# Reading a nanobody interface on an SMI1/KNR4 family protein

The target was an SMI1/KNR4 family protein from Lachnospiraceae, or possibly one domain of it. The site combined short stretches of strand with neighbouring loops, offering both nonpolar surface and acidic side chains.

Target sequence: MSIEWKYKIDLVDGAIANVSNKYGVKIPEDLVKLLEKANGATPSKTKFMVKVDEKLLGAILSFNPEEREADSFDTAMMMNFDKNILPFGIDPFGNYICYNVNSGHIVFFDHEENATIDIAENLKDFINMLYE

Starting nanobody: EVQLVESGGGLVQAGGFLRLSCELRGSIISRYALAWFRQAPGKEREFVAGMVLVTYYAEFVKGRFTISRDNAKSTVYLQMSSLKPEDTAIYFCARSRGYKLSSSEEEYYYWGRGTQVTVSS

Here is the predicted structure of the unmutated complex.
Amino acid sequence: MSIEWKYKIDLVDGAIANVSNKYGVKIPEDLVKLLEKANGATPSKTKFMVKVDEKLLGAILSFNPEEREADSFDTAMMMNFDKNILPFGIDPFGNYICYNVNSGHIVFFDHEENATIDIAENLKDFINMLYE
Amino acid sequence: EVQLVESGGGLVQAGGFLRLSCELRGSIISRYALAWFRQAPGKEREFVAGMVLVTYYAEFVKGRFTISRDNAKSTVYLQMSSLKPEDTAIYFCARSRGYKLSSSEEEYYYWGRGTQVTVSS
């Protein structure tokens, strides 16, 4: 069964350009395609493994400006990530799932440890590893 | 407009049970953290229990209270058992701004008016 994205918040016109200009970053094309169908959405499959630990993808962040009905990219960027780390997902504990734009890897950011852990080699592999 | 309506409070003897309900009107609940807080006379409002995909309880209620929800009815419940006089408080339900589950009340944007729970000895 392919993953379903529930409760999407449509990207407003110019949302991607706005965050790119605001933070001086380029949002990768595959992430933009994901956001077009899943901005602010919750996945039908939420679980993934990092080594021996089961982790959760609770929601895709909303990239809309001044978002009030979902966790947002603007809020996540207050963590002052390295410039090559783009948060795009959140778990129930305030940790982020991030895109490393230099390597193309997907990484888990643990906000308590202020550290990243490698999850997947690319976005497609990350989405495909999610399970119920 | 999002509105949270609590019910199920009342007077009960120590050792008894109550089930609180909170209906969220004008909101889905499946993508938000939902929580119960309580405020006893003369005390600060404190976290009791919360849930999204995971469930989290304050230490003082572990094993006695159960939070649950019915997404189709947009309703969250607090089943309270083994009640003690110390559990006497106004109980509030709250919905977060997003998916983050927190014990901090500042993470919750929408609140109900509360329901009184009184536990007599």
């Amino acid at each position: 069964m392919s993953i379903e994205w529930k409760y999407k918040i449509d990207l407003v016109d110019g949302a991607i350009a706005n965050v790119s200009n605001k933070y001086g970053v380029k949002i990768p094309e595959d992430l933009v395609k994901l956001l077009e169908k899943a901005n602010g959405a919750t996945p039908s499959k939420t679980k993934f493994m990092v080594k021996v630990d089961e982790k959760l993808l609770g929601a895709i962040l909303s990239f809309n400006p001044e978002e009030r009905e979902a966790d947002s990219f603007d809020t996540a960027m207050m963590m002052n990530f390295d410039k090559n780390i783009l948060p795009f997902g959140i778990d129930p504990f305030g940790n982020y799932i991030c895109y490393n734009v230099n390597s193309g890897h997907i990484v888990f950011f643990d906000h308590e440890e202020n550290a990243t852990i490698d999850i997947a080699e690319n976005l497609k592999d990350f989405i495909n590893m999610l399970y119920e | 407009e999002v509105q949270l309506v609590e019910s199920g409070g009342g007077l009960v003897q120590a050792g008894g049970f109550l089930r609180l309900s909170c209906e969220l009107r004008g909101s889905i609940i499946s993508r938000y953290a939902l929580a119960w807080f309580r405020q006893a006379p003369g005390k600060e409002r404190e976290f009791v229990a919360g849930m999204v995909l995971v469930t989290y309880y304050a230490e003082f209620v572990k094993g006695r209270f159960t939070i649950s929800r019915d997404n189709a009815k947009s309703t969250v419940y607090l089943q309270m058992s083994s009640l003690k006089p110390e559990d006497t408080a106004i109980y509030f339900c709250a919905r977060s701004r997003g998916y983050k589950l927190s014990s901090s009340e500042e993470e919750y944007y929408y609140w109900g008016r509360g329901t009184q729970v009184t536990v007599s000895s």

Numbering runs sequentially along each chain, without an antibody scheme. All structures and binding changes here were computed by a model, and none was measured. Each round altered the parent sequence, meaning the best design up to that point, and was compared with it.

## The contacts around target Glu69 and Pro92

Round 1 changed the binder's Arg95 to Asn, in CDR3. The arginine had formed a salt bridge with target Glu69. The variant fell far behind in the prediction and was dropped. No reliable binding geometry emerged, probably because short, neutral asparagine could replace neither the reach nor the charge of arginine.

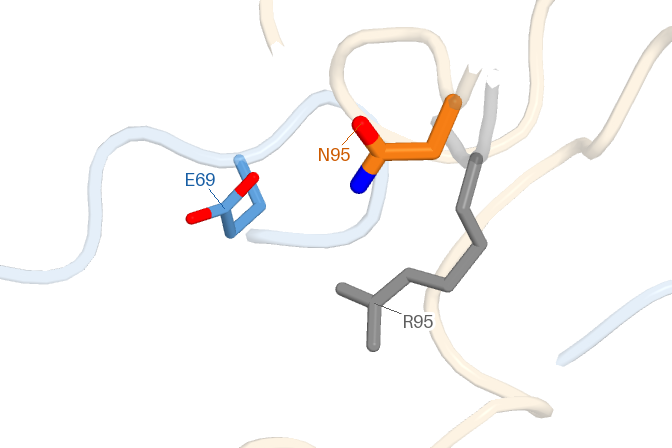
Arg95 to Asn near target Glu69, with the old side chain gray, the new one orange and target residues blue. Here and below, any dashes link polar atoms that lie close in one sampled model; the description keeps to bonds found in a majority of the models.

Round 2 combined Tyr32 to Glu in CDR1 with Val52 to Asp in CDR2. Tyr32 had hydrogen-bonded to the side chain and backbone of target Glu69, while Val52 lay against target Pro92. The pair was predicted to be severely damaging, and the model could not place the nanobody with confidence. An acid beside Glu69 may have been repelled, and one against proline may have been poorly solvated, but their effects could not be separated.

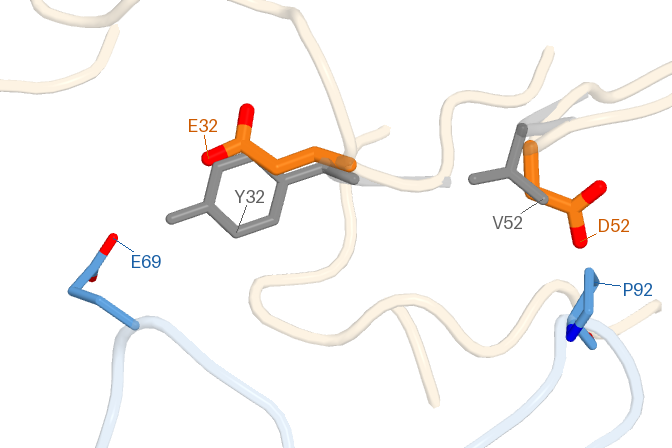
Tyr32 to Glu and Val52 to Asp, overlaid on the parent's pose, with target Glu69 and Pro92.

## The middle of CDR3 and its neighbouring loops

In round 3, Tyr99 to Phe altered a CDR3 ring that rested on target Thr42, Gly58 and Ala59, while its backbone hydrogen-bonded to target Asp71. This variant was expected to be a much stronger binder and became the parent sequence. Phenylalanine kept all those contacts. The likely explanation was that this largely nonpolar patch gave the tyrosine hydroxyl no partner to repay the cost of leaving water.

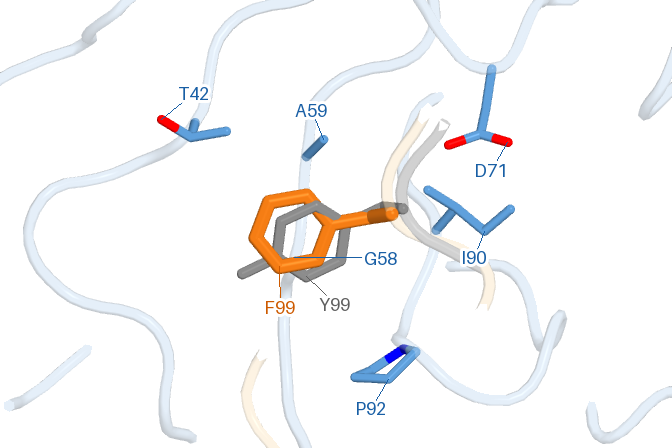
Tyr99 to Phe among target Thr42, Gly58, Ala59, Asp71, Ile90 and Pro92.

Round 4 tried Tyr32 to Phe, at the CDR1 residue that hydrogen-bonded to target Glu69. It came out behind in the prediction and was set aside. The ring now simply leaned on Glu69, suggesting that in this parent the hydroxyl had been useful.

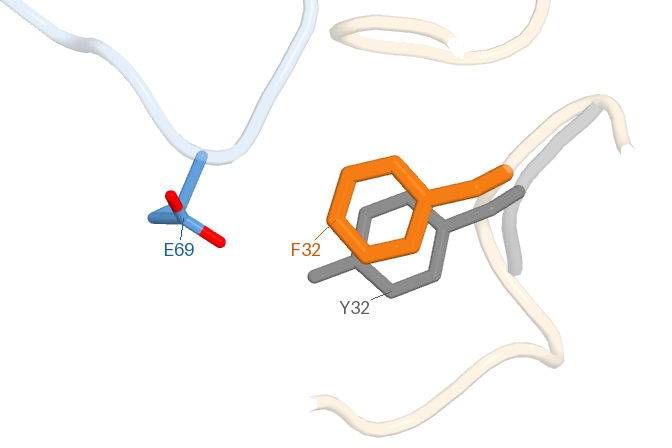
Tyr32 to Phe beside target Glu69.

Gly98 to Tyr, in round 5, replaced a CDR3 residue that only grazed target Ala70 and Asp71. A far weaker binder was expected, so glycine stayed. The tyrosine met Asp71, and binder Arg31 and Phe99 gained contact with target Ala70 and Ile90, respectively. However, binder Arg95 and Tyr110 lost their bonds to Glu69, and Arg97 lost its backbone bond to Ala70. The bulky ring probably displaced the loop.

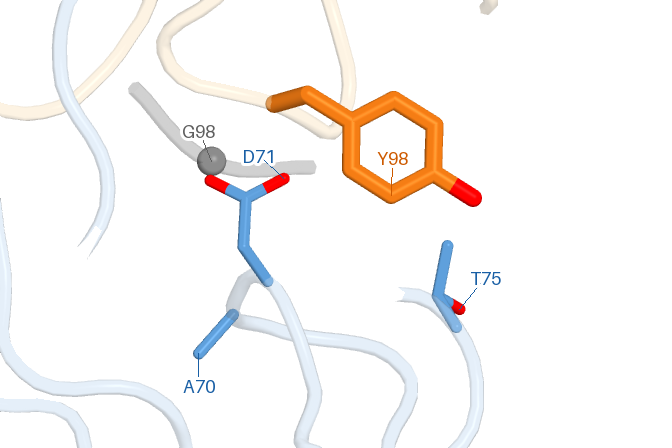
Gly98 to Tyr near target Ala70, Asp71 and Thr75.

## CDR2 and the adjoining loops

Round 6 changed Val52 to Thr, where the valine had pressed against target Pro92. The change was predicted to be advantageous and was carried forward. Threonine, similar in shape but more polar, hardly reached Pro92. Binder Arg31, Tyr32 and Phe99 gained packing against target Ala70, Glu69 and Asp91, respectively. Meanwhile, Ser30 lost its hydrogen bond to target Tyr7, Arg31 its packing there, and Arg97 its backbone bond to Ala70. The benefit may have come from this resettling, though no single contact explained it.

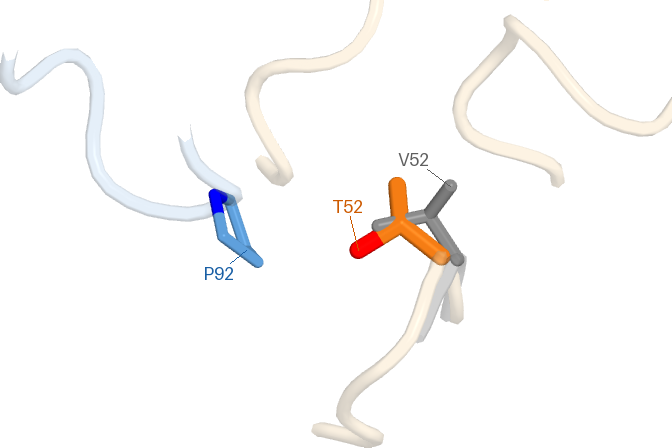
Val52 to Thr beside target Pro92.

Round 7 paired Leu53 to Ser with Gly98 to Ser. The CDR2 leucine had nestled against target Thr46 and Leu56, and the glycine had brushed target Asp71. The prediction put the pair far behind, and neither was kept. Ser98 hydrogen-bonded to Asp71, but Ser53 only skimmed Leu56 and Pro92, and binder Lys100 lost contact with target Phe93. Lost nonpolar packing was a plausible cause, although this round could not apportion the blame.

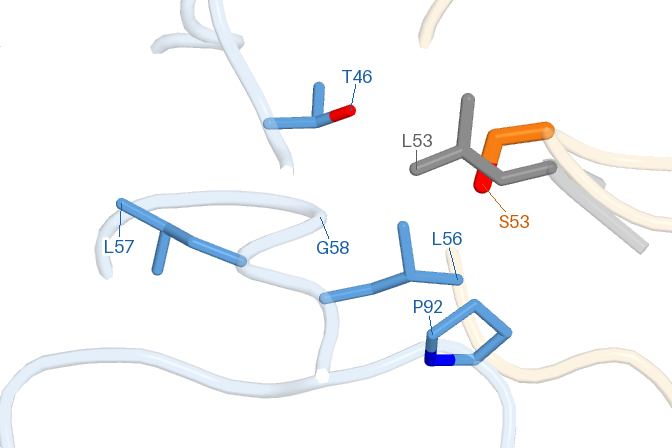
Leu53 to Ser with target Thr46, Leu56, Leu57, Gly58 and Pro92.

## CDR1 between target Tyr7 and Glu69

Ile28 to Phe and Tyr32 to His came together in round 8. Ile28 had touched target Tyr7, while Tyr32 both lay against and hydrogen-bonded to target Glu69. The result was expected to be a weaker binder and was discarded. Phe28 still met Tyr7, and binder Ser30 gained a hydrogen bond and packing with target Thr42. His32 kept its packing and the bond to Glu69's backbone but lost the one to its side chain. That loss may have mattered, as may the extra bulk at position 28.

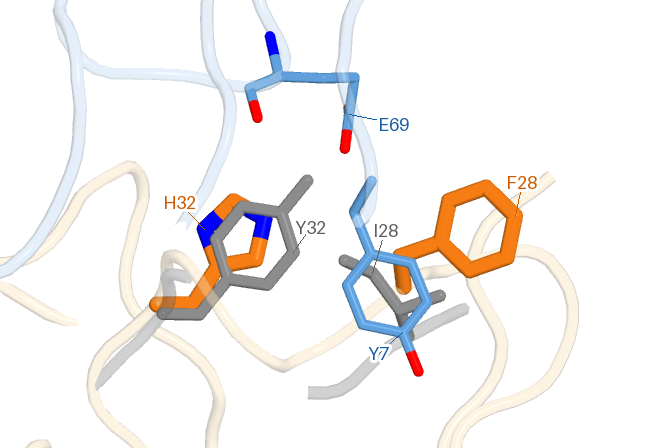
Ile28 to Phe and Tyr32 to His with target Tyr7 and Glu69.

Round 9 joined Ser30 to Ala with Tyr32 to Phe. Ser30 had rested on target Tyr7 without a hydrogen bond, and Tyr32 still bonded to target Glu69. This combination came out ahead in the prediction and became the parent sequence. Ala30 stayed against Tyr7, and Phe32 against Glu69, now without hydrogen bonds. Alanine may have suited the aromatic surface better than an unpaired serine. Yet Phe32 alone had been unfavorable in round 4, before Thr52 was present, so the credit belonged to the pair in this background.

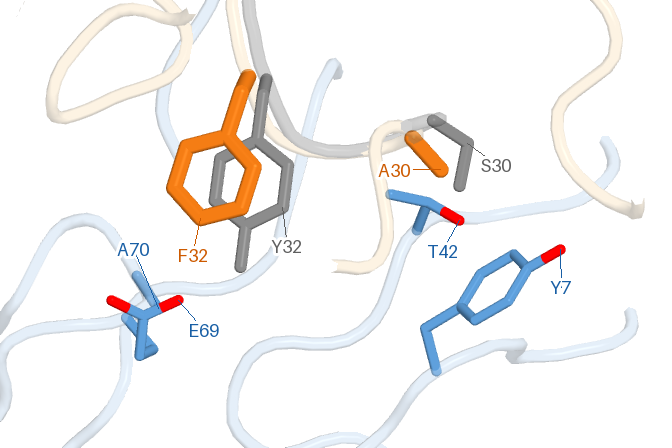
Ser30 to Ala and Tyr32 to Phe near target Tyr7, Thr42, Glu69 and Ala70.

## The surfaces around target Phe93 and Leu56

Round 10 changed Lys100 to Phe, at a CDR3 position lying along target Phe93 and Gly94. It was predicted to be damaging and was not adopted. Phenylalanine touched the same residues, so the contacts left the decline unexplained. A rigid ring may have fitted less comfortably than a flexible chain.

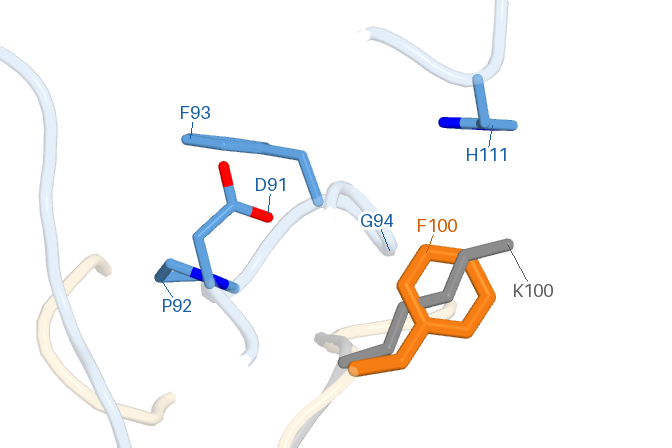
Lys100 to Phe with target Asp91, Pro92, Phe93, Gly94 and His111.

Lys100 to Val followed in round 11, again replacing the contact with target Phe93 and Gly94. This was predicted to be tolerated, with no clear gain, so lysine remained. Valine touched only Phe93, which suggested that modest aliphatic contact sufficed and the positive charge was dispensable.

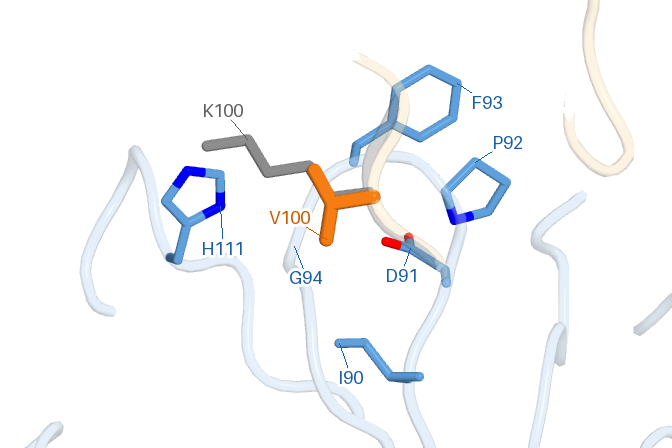
Lys100 to Val with target Ile90, Asp91, Pro92, Phe93, Gly94 and His111.

Round 12 tested Leu53 to Ser alone, removing the side chain that met target Thr46 and Leu56. The variant was expected to be a much weaker binder, and leucine was retained. Serine scarcely reached Leu56 or Pro92. Binder Phe99 traded target Asp91 for Ala59 and Tyr109 reached target Arg68, while Arg31 lost target Ala70 and Lys100 lost Phe93. Leucine's nonpolar bulk therefore seemed to steady the wider interface, and its removal could have accounted for round 7.

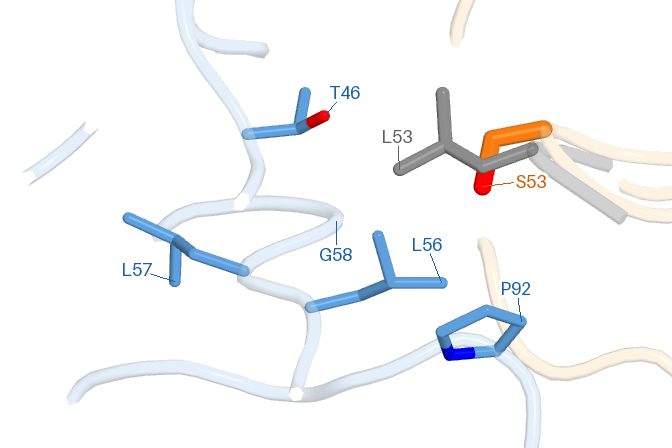
Leu53 to Ser near target Thr46, Leu56, Leu57, Gly58 and Pro92.

## Within CDR1 and along CDR3

In round 13, Ile29 to Leu altered a CDR1 residue with no consistent target contact. It finished behind in the prediction and was dropped. Leucine also stayed clear of the target, although binder Ser27 gained a hydrogen bond to target Glu69. The contacts offered no explanation, but the loop's internal packing may have shifted.

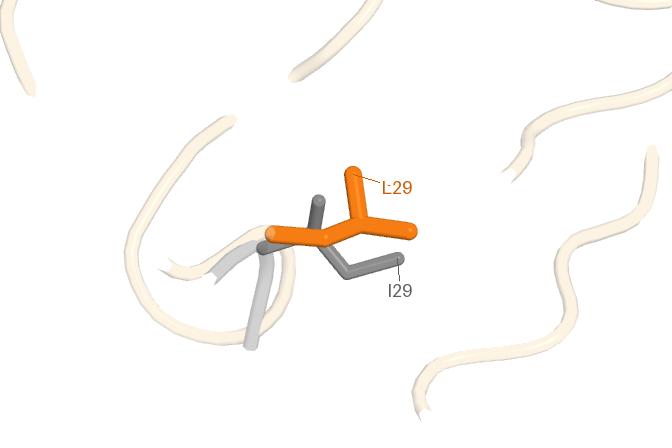
Ile29 to Leu, with no target residue close enough to show.

Round 14 changed Phe99 to Ile. The ring had covered target Gly58, Asp91 and Pro92, with a backbone hydrogen bond to target Asp71. A weaker binder was expected, so phenylalanine stayed. Isoleucine kept that bond and touched Gly58 and Ala59, but no longer Asp91 or Pro92. Binder Thr52 and Leu53 moved onto Pro92 and Arg97 regained its bond to target Ala70, while Leu53 left target Leu56 and Arg31 lost target Gly40 and Ala70. A flat ring apparently filled this space better than a branched chain.

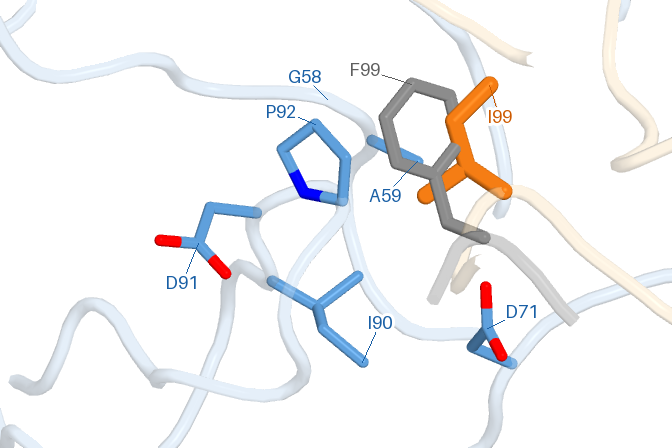
Phe99 to Ile among target Gly58, Ala59, Asp71, Ile90, Asp91 and Pro92.

Leu34 to Met, in round 15, concerned another CDR1 residue without lasting target contact. The prediction was essentially unchanged, and the parent stood. Methionine likewise stayed off the target, while binder Ser27 gained a bond to target Glu69 and Phe32 reached target Ala70. One nonpolar side chain probably just substituted for another.

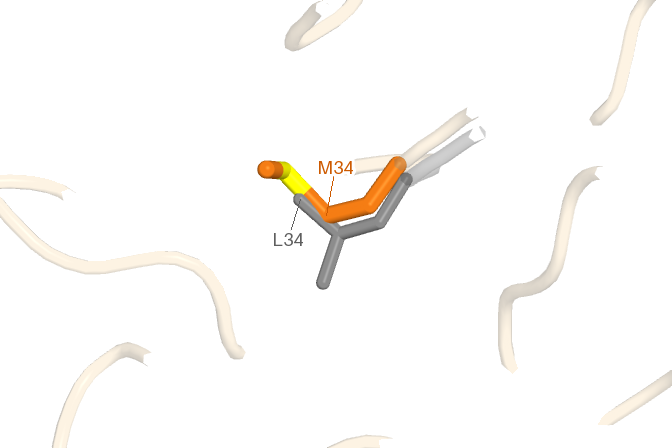
Leu34 to Met, with no target residue near enough to draw.

Round 16 changed Lys100 to Ser, shortening the side chain that lay along target Phe93 and Gly94. It came out behind in the prediction and was not kept. Serine hydrogen-bonded to the Gly94 backbone but gave up the packing. Together with the valine and phenylalanine variants, this suggested a preference for aliphatic contact here.

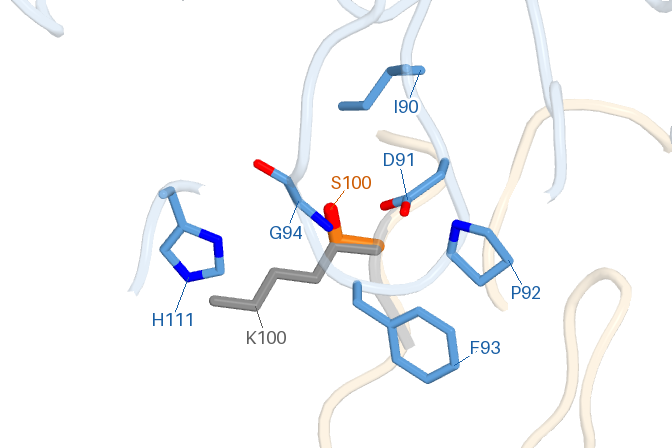
Lys100 to Ser with target Ile90, Asp91, Pro92, Phe93, Gly94 and His111.

## What the target asked of a binder

The best design came from round 9 and carried Ser30 to Ala, Tyr32 to Phe, Val52 to Thr and Tyr99 to Phe. It had a confidently modelled interface and was expected to be a far stronger binder than the starting nanobody.

Final sequence: EVQLVESGGGLVQAGGFLRLSCELRGSIIARFALAWFRQAPGKEREFVAGMTLVTYYAEFVKGRFTISRDNAKSTVYLQMSSLKPEDTAIYFCARSRGFKLSSSEEEYYYWGRGTQVTVSS

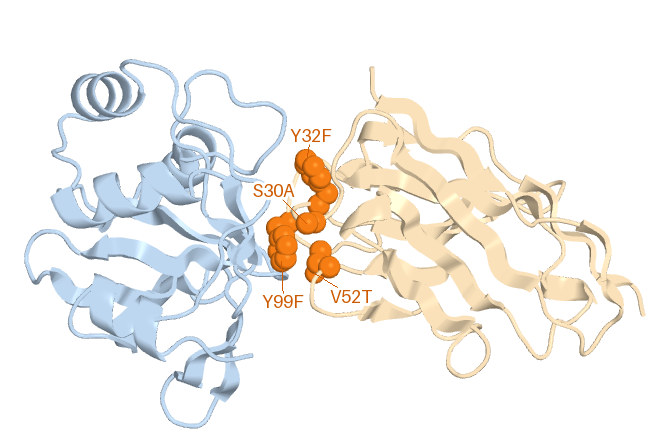
The final complex, with the target pale blue, the binder pale orange and side chains differing from the start as orange spheres.

The predictions favored a long, positive side chain at binder position 95 facing target Glu69, a ring without a hydroxyl at 99 over target Gly58 and Pro92, and nonpolar bulk at 53 against target Thr46 and Leu56. They also favored glycine at 98, threonine at 52, isoleucine at 29, lysine or valine at 100, and Ala30 together with Phe32.

Binder Arg31, Val54 and Leu101 were never varied, so their importance remained untested. In the model, Arg31 bonded to the backbones of target Tyr7, Gly40 and Glu69, Val54 met target Pro92 and Phe93, and Leu101 made a backbone bond to Pro92.

The predictions argued against paired acids at 32 and 52, a large ring at 98, and serine or phenylalanine at 100. Above all, they disfavored giving up the Arg95 salt bridge or the Leu53 packing.